The target was the bacterial NADP-dependent 3-hydroxy acid dehydrogenase YdfG.

Target sequence: MTTGSKIVLITGASSGIGAATARQLAADGHHVVLGARRTDRLSALAQEIRAGGGQADHHELDATDLGGMRAFAEAAHAQHGRVDVLVNNAGVMPLSTLDRLRVGDWNRIIDVNLRGTLHGIAAVLPLMRARGTGHIVNVASTSAYRVDPTAAVYCATKFAVRALSEGLRQENTALRVTIVSRRERTGRPTHRAVLKGPSPPAASMNVTHPVTPT

Starting minibinder sequence: MSEEEELLEFVEEFFDKFFPDVKSYVIELEENPENRTVKLTVSIVFDALDDDDGDDSDEVEFEFEFNDDSSDFLEIELLLAAAEFEEELNR

The two are predicted to dock like this:
Amino acid sequence: MTTGSKIVLITGASSGIGAATARQLAADGHHVVLGARRTDRLSALAQEIRAGGGQADHHELDATDLGGMRAFAEAAHAQHGRVDVLVNNAGVMPLSTLDRLRVGDWNRIIDVNLRGTLHGIAAVLPLMRARGTGHIVNVASTSAYRVDPTAAVYCATKFAVRALSEGLRQENTALRVTIVSRRERTGRPTHRAVLKGPSPPAASMNVTHPVTPT
Amino acid sequence: MSEEEELLEFVEEFFDKFFPDVKSYVIELEENPENRTVKLTVSIVFDALDDDDGDDSDEVEFEFEFNDDSSDFLEIELLLAAAEFEEELNR
Repeated sequence: MTTGSKIVLITGASSGIGAATARQLAADGHHVVLGARRTDRLSALAQEIRAGGGQADHHELDATDLGGMRAFAEAAHAQHGRVDVLVNNAGVMPLSTLDRLRVGDWNRIIDVNLRGTLHGIAAVLPLMRARGTGHIVNVASTSAYRVDPTAAVYCATKFAVRALSEGLRQENTALRVTIVSRRERTGRPTHRAVLKGPSPPAASMNVTHPVTPT
Repeated sequence: MSEEEELLEFVEEFFDKFFPDVKSYVIELEENPENRTVKLTVSIVFDALDDDDGDDSDEVEFEFEFNDDSSDFLEIELLLAAAEFEEELNR
């Protein structure tokens, strides 16, 4: 179970997708290093993981604090000799139309979503480059590809995260850089139960039970 | 074993382990040679709610975009998808 185990740093780890990601990675045998502002939730999550036989550490972390982010990565590196994965998951989404002029919210969205992502990169990139391997996962949304009413500044930060992820990938070919997006469903699909069977041979590569090519 | 066969085996094993009750899943790989990236789309079809739409299926879809020279399995990406799918089921 420890073969192939990775040291995975997760920001925004105390709730939602971050916490769920931490649980799944730990259940699969990875060592998760959890960062978030809510230390009570973070401590409870780490205890839950350890009680289930998993491996977890936790640290109070504000993604907008570069010094804190560097200390977060350095502590993990000092303890484990490496940092294999960073999941840049911390984010906020206060919604309002632009004419509400909620400049404080605009600044917070930029600080957490964009600068927080850059701070995570700054914290791990030197460590990963020194080893010649690493994986940076930047959590985005469909808002990295389109803009919706009330979400303009949020969308702008996710477009920016997509752009910087591309640059990071181009400059660091030895690293894996992943952008994760979840599509919003706009309605229920009209379909019946789908058979798990061979993929159709022509239209797309579907993996439900592949036909082996030769 | 080819890299594609290894990927398909890994994905099947992963889905059998984490989502034994899904109706189907579709994995799509799309290359973007201009950016030297691959886009992985994971579509999961499930019958998750006991509402009046019992003959309807729900679908959740995840997109991952990463380097085109990866020969490694997509373990982290699939685990992220699993975590987000479990959040969806528990709503």

Nothing was measured experimentally; all structures and binding effects are computational predictions.

## Trial 1: Position 27

Versus the starting design, which served as the first template, I27L was predicted to bind about equally well. Ile27, in the binder's first strand, only grazed target Met205 and Asn206. The leucine variant could not be placed reliably, so its contacts offered no explanation. The template was kept.

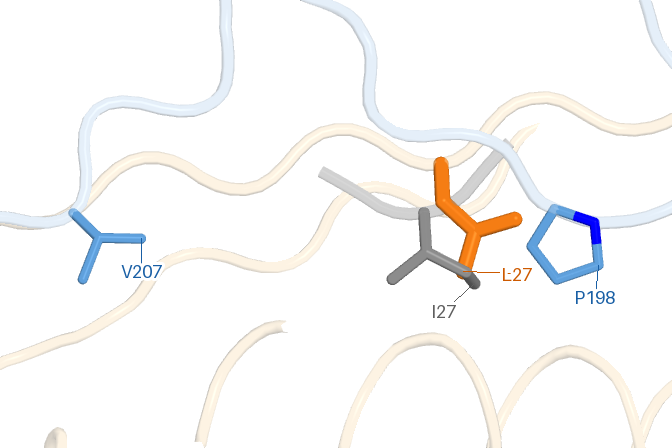
I27L near target Pro198 and Val207, with the old side chain gray, the new one orange and target residues blue. In every panel, a dashed line is a polar contact in that particular model; a bond that most other predictions lack is treated as absent in the text.

## Trial 2: Positions 59 and 67

The modelled interaction of the E59S, N67I variant lost strength against the template. In the binder's third strand, Glu59 had merely brushed target Arg185 and Pro189, whereas Asn67 had rested against target Arg169 and hydrogen-bonded to it and to the Leu175 backbone. An isoleucine side chain cannot form such bonds, a plausible cause, although the replacements were not separated and the new pose was uncertain. Both were discarded.

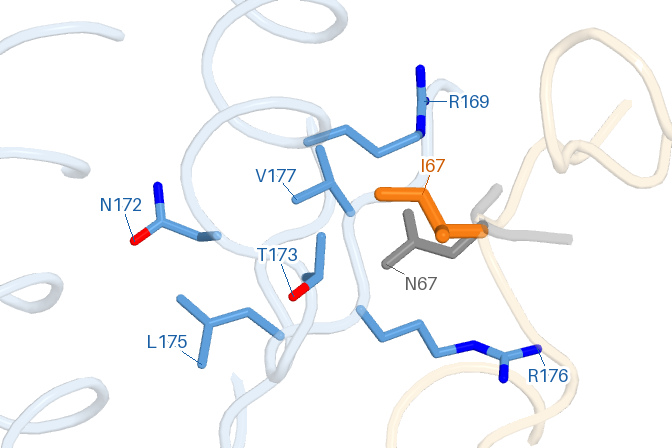
N67I overlaid on the template's pose, near target Arg169, Leu175 and Val177.

## Trial 3: Positions 26, 62 and 77

The predicted effect of V26T, F62D and E77D together was favorable for binding. In the binder's second helix, Asp77 preserved the glutamate's interactions on a shorter side chain: hydrogen bonds to target His135 and Thr178, packing on Thr178 and a salt bridge with Arg176. Binder Asp62 gave up the phenylalanine's packing against target Arg182, while position 26 traded a marginal contact with target Asn206 for one with Arg192.

Elsewhere, binder Asn67 gained a hydrogen bond to the target's Val177 backbone, and binder Phe73 and Ile76 settled against target Gly134 and Leu25, respectively. Closer seating may explain the gain, but no single replacement could be credited. All three entered the template.

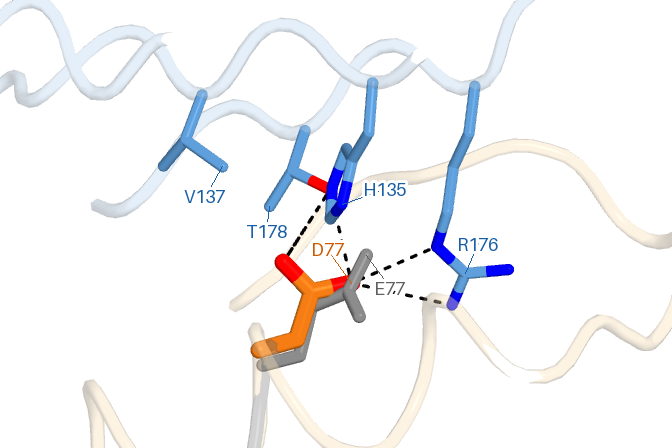
E77D among target His135, Val137, Arg176 and Thr178.

## Trial 4: Position 84

The E84D variant showed better predicted binding than the template. Like the glutamate, Asp84 in the binder's second helix lay against target Ile17, but it also formed a salt bridge with Arg182. The shorter side chain probably placed its carboxylate better for that pairing. Binder Thr26 gained packing on target Ala193, while binder Glu87 lost its contact with target Ile17. The replacement was carried forward.

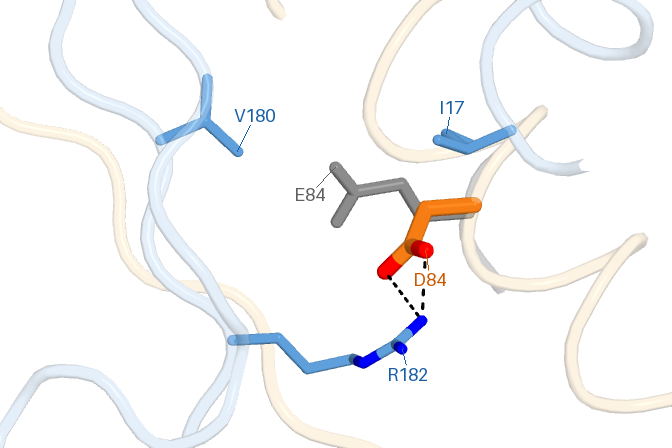
E84D beside target Ile17, Val180 and Arg182.

## Trial 5: Positions 12, 37 and 76

For the E12Y, T37D, I76E variant, the computed result was a large loss of binding relative to the template. Ile76, in the binder's second helix, had nestled among target Lys6, Leu25, His30, Val85 and His135, where burying a carboxylate would probably be costly. Binder Thr37 had also leaned on target Arg169, and binder Glu12 had scarcely reached target Lys196. No dependable pose emerged to help apportion the loss, and the template stood.

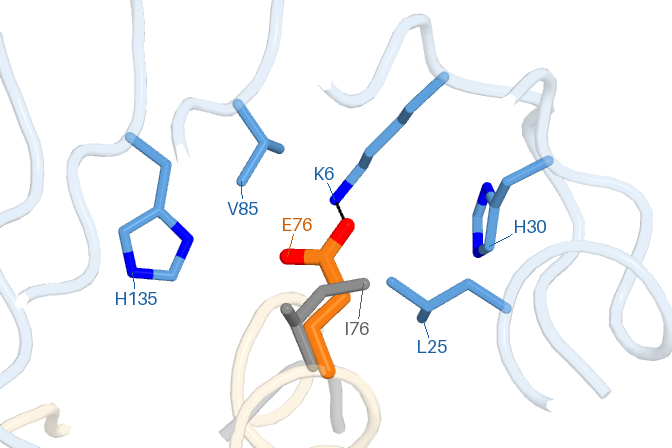
I76E among target Lys6, Leu25, His30, Val85 and His135.

## Trial 6: Position 64

Versus the template, F64M was predicted to bind far worse. Phe64, in the binder's third strand, had covered target Thr178 and Val180; the methionine variant had no well-defined pose. Since both residues are nonpolar, hydrophobicity alone seemed insufficient, and the flexible, unbranched methionine may have fitted this surface poorly. Phenylalanine was retained.

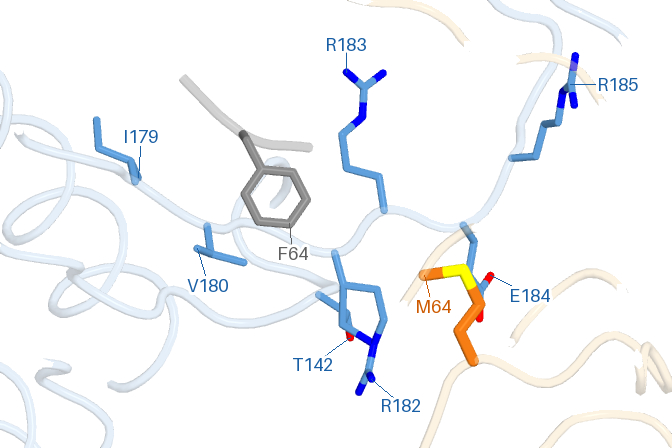
F64M superimposed on the template's pose, near target Ile179, Val180 and Arg182.

## Trial 7: Positions 8 and 80

The predicted interaction of the L8Y, L80I variant gained strength over the template. Leu8, in the binder's first helix, had made no lasting contact, but Tyr8 lay against target Met205, Asn206 and Val207 and hydrogen-bonded to the Asn206 backbone. In the second helix, position 80 moved from target Thr21 and Val180 to Val137, a suitably nonpolar partner for isoleucine.

The pose shifted, adding a hydrogen bond from binder Asn67 to target Arg169 while removing one from binder Ser71 to target Arg176, along with some packing by binder Thr26 and Phe64. Either replacement could have supplied the gain, and both were adopted.

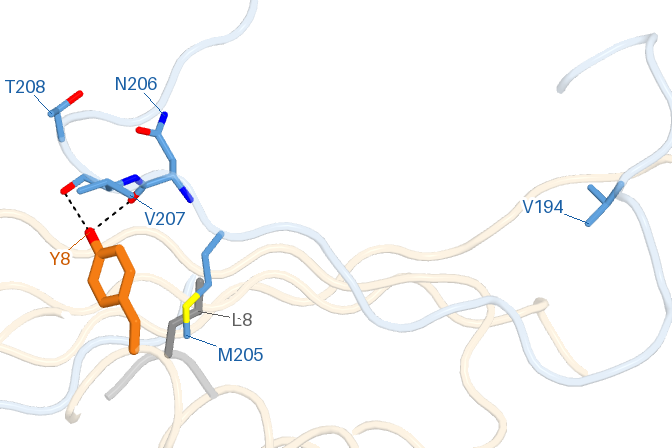
L8Y beside target Met205, Asn206 and Val207.

## Trial 8: Positions 57, 80 and 86

The computed effect of S57N, I80S and E86D was strongly unfavorable for binding. Binder Ser57, in a loop, had lacked a steady partner, and binder Glu86 had only skimmed target Gln24. Suspicion therefore fell on I80S, which put a small polar group where isoleucine had met target Val137. The variant's placement was too uncertain to support that inference, and the template was unchanged.

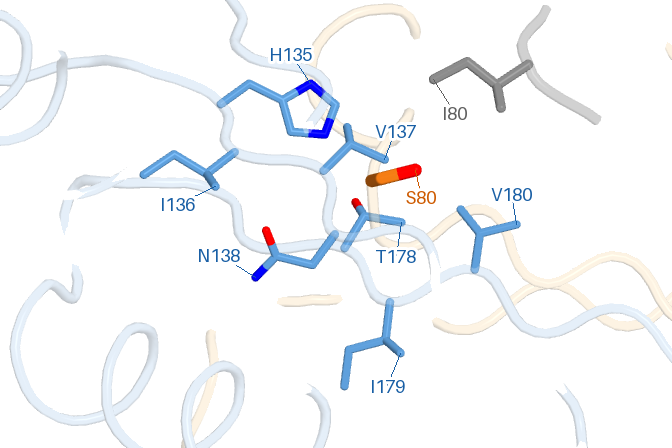
I80S overlaid on the template's pose, near target Val137, Thr178 and Val180.

## Trial 9: Positions 12, 25 and 64

The E12R, Y25L, F64L variant showed better modelled binding than the template. In a shifted pose, binder Leu64 contacted both target Thr178 and Val180, where phenylalanine had by then reached only Val180. Branched leucine may have suited this surface as methionine had not, although its contribution was not isolated.

Binder Arg12 lost the glutamate's faint contacts, and binder Leu25 just reached target His209. Target Arg169 exchanged its hydrogen bond with binder Asn67 for one with the binder's Asn35 backbone. This variant became the template.

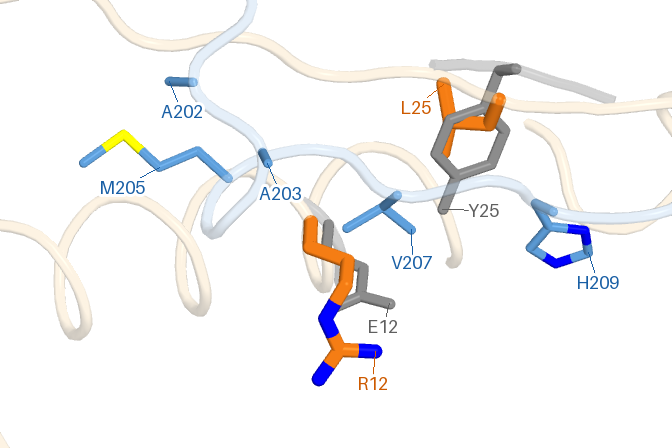
Y25L and E12R with target Ala202, Met205 and His209.

## Trial 10: Positions 8 and 28

When binding was computed for the Y8K, E28F variant, the result was approximate parity with the template. Binder Tyr8 had packed against target Met205 and Val207, and binder Glu28 had grazed target Asn206. Neither new residue held a contact, and the pose moved, suggesting that the tyrosine's packing was dispensable here. Neither replacement was kept.

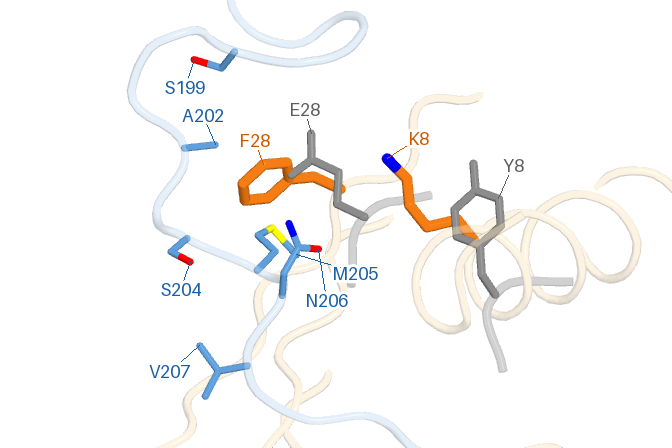
Y8K and E28F with target Met205, Asn206 and Val207.

## Trial 11: Positions 19 and 89

Versus the template, the F19N, L89N variant was expected to bind far worse. The contacts did not explain this: binder Phe19, in a loop, had no regular target partner, binder Leu89 hardly met target Arg185, and the variant gave no trustworthy pose. Making two hydrophobic residues polar may have disturbed the binder's own fold. Both replacements were dropped.

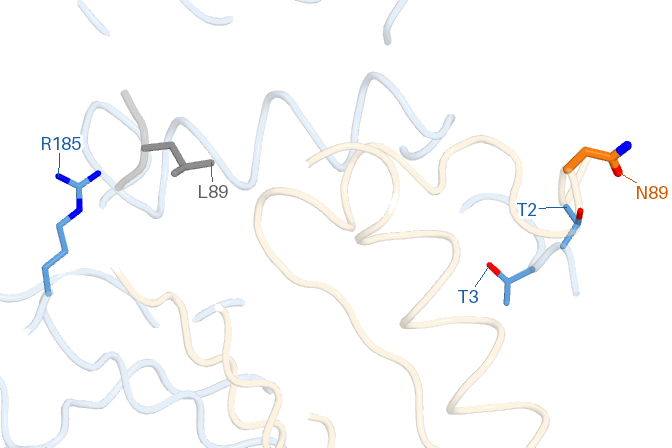
L89N superimposed on the template's pose, with target Thr2, Thr3 and Arg185.

## Trial 12: Positions 66, 69 and 83

The modelled interaction of the F66A, D69N, A83S variant lost much strength against the template. Binder Phe66 had lain across target Arg176 and Thr178, binder Asp69 had formed a salt bridge with that arginine, and binder Ala83 had sat against target Ala20. The replacements removed a ring, neutralized a charge and added a hydroxyl at a nonpolar contact. Any could have mattered, and the new contacts were unresolved. None was retained.

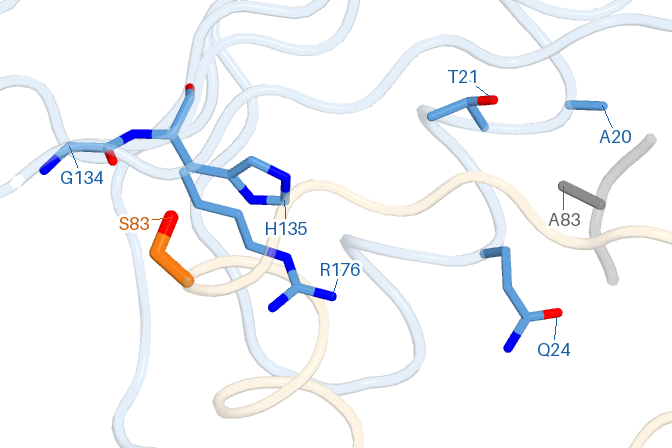
A83S overlaid on the template's pose, near target Ala20, Thr21 and Gln24.

## Trial 13: Positions 62 and 73

The predicted effect of D62S with F73V was unfavorable for binding. Phe73, in the binder's second helix, had spanned target Lys6, Val85, Gly134, His135 and Arg176; the smaller valine reached only His135 and Arg176. Binder position 62 stayed peripheral. Reduced coverage was a likely cause, though the pose also shifted and binder Leu64 parted from target Thr178. The template remained in place.

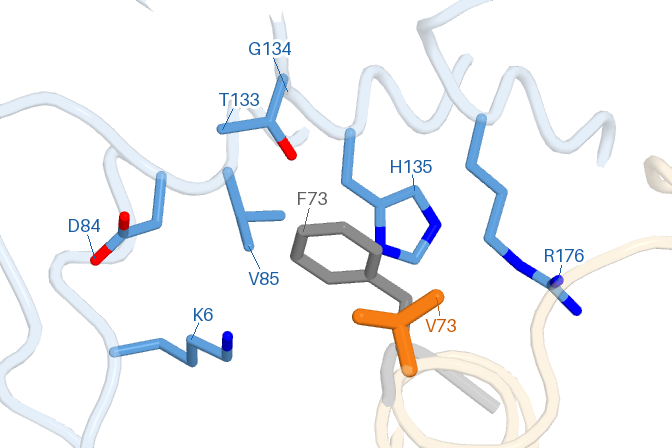
F73V with target Lys6, Val85, Gly134, His135 and Arg176.

## Trial 14: Positions 54 and 88

The G54P, E88K variant showed better predicted binding than the template. Glu88, late in the binder's second helix, had made a salt bridge with target Arg182 and a backbone hydrogen bond to Arg185. Lys88 instead hydrogen-bonded to the target's Arg183 backbone. As the pose adjusted, binder Asn67 regained its bond to target Arg169, while some other contacts lapsed.

Binder position 54 made no stable contact before or after, although proline may have stiffened its loop. The two effects could not be separated, and both replacements joined the template.

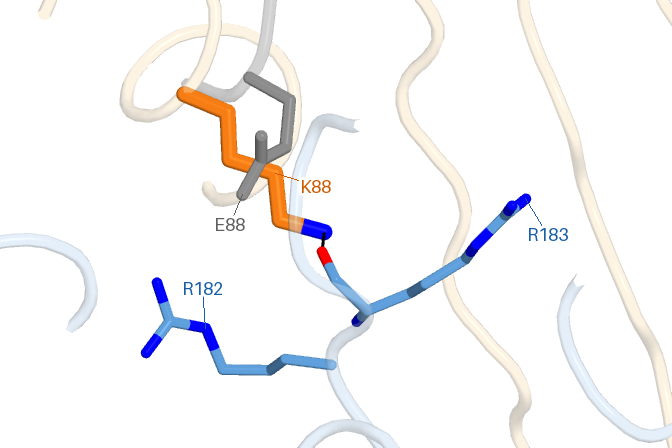
E88K beside target Arg182 and Arg183.

## Trial 15: Positions 72, 73 and 75

For the D72E, F73L, E75R variant, computed binding came out roughly level with the template. Binder Arg75 turned a like-charge approach to target Asp28 into a salt bridge. However, binder Glu72 lost the aspartate's salt bridge with target Lys6, and binder Leu73 kept target Lys6, His135 and Arg176 but relinquished Asp84, Val85 and Gly134. Gains and losses may have cancelled in the altered pose. The template was kept.

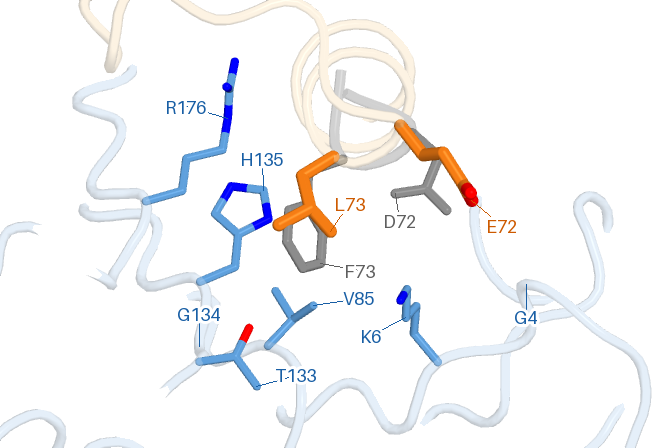
F73L and D72E with target Lys6, His135 and Arg176.

## Trial 16: Positions 75 and 83

Versus the template, the E75R, A83G variant was predicted to bind far worse. It could not be positioned with confidence. Binder Arg75, replacing the glutamate near target Asp28, had been tolerated in the previous combination, which pointed tentatively to A83G. Glycine removed the methyl group that met target Ala20 and may also have loosened the helix. Neither replacement was adopted.

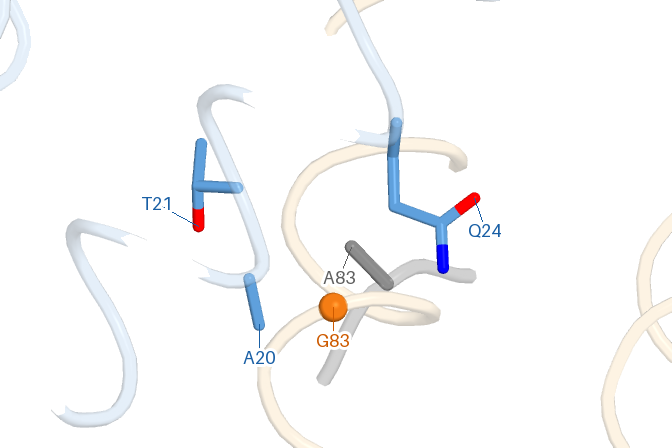
A83G near target Ala20, Thr21 and Gln24.

## The resulting design and the target's preferences

The best design was the variant from trial 14, predicted to bind far better than the start. It carried L8Y, E12R, Y25L, V26T, G54P, F62D, F64L, E77D, L80I, E84D and E88K.

Final sequence: MSEEEELYEFVREFFDKFFPDVKSLTIELEENPENRTVKLTVSIVFDALDDDDPDDSDEVEDELEFNDDSSDFLEIDLLIAAADFEEKLNR

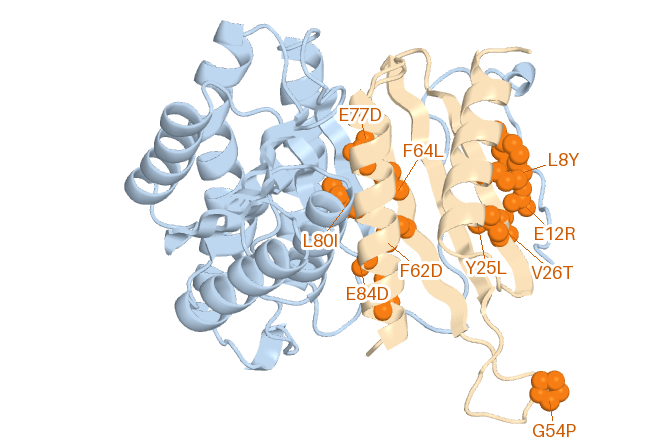
The final complex, with the target pale blue, the binder pale orange and side chains differing from the start as orange spheres.

The predictions favored an interface carried by the binder's third strand and second helix. Along the strand, binder Glu61, Glu63 and Glu65 paired backbone to backbone with target Arg183, Ser181 and Ile179. The preferred side chains were leucine at 64 and phenylalanine at 66, covering target Arg176, Thr178 and Val180, with a hydrogen-bonding asparagine at 67.

Along the helix, the predictions favored a broad aromatic ring at 73, branched nonpolar residues at 76 and 80, and alanine at 83. Aspartates at 77 and 84 complemented target Arg176 and Arg182, with E84D the only improvement shown in isolation.

The predictions argued against methionine at 64 and, less certainly because replacements were combined, against polar residues at 76 or 80, small ones at 66 or 73, isoleucine at 67, and serine or glycine at 83. They also favored keeping the charge at binder position 69 and leaving positions 19 and 89 hydrophobic, although the latter two had little contact with the target.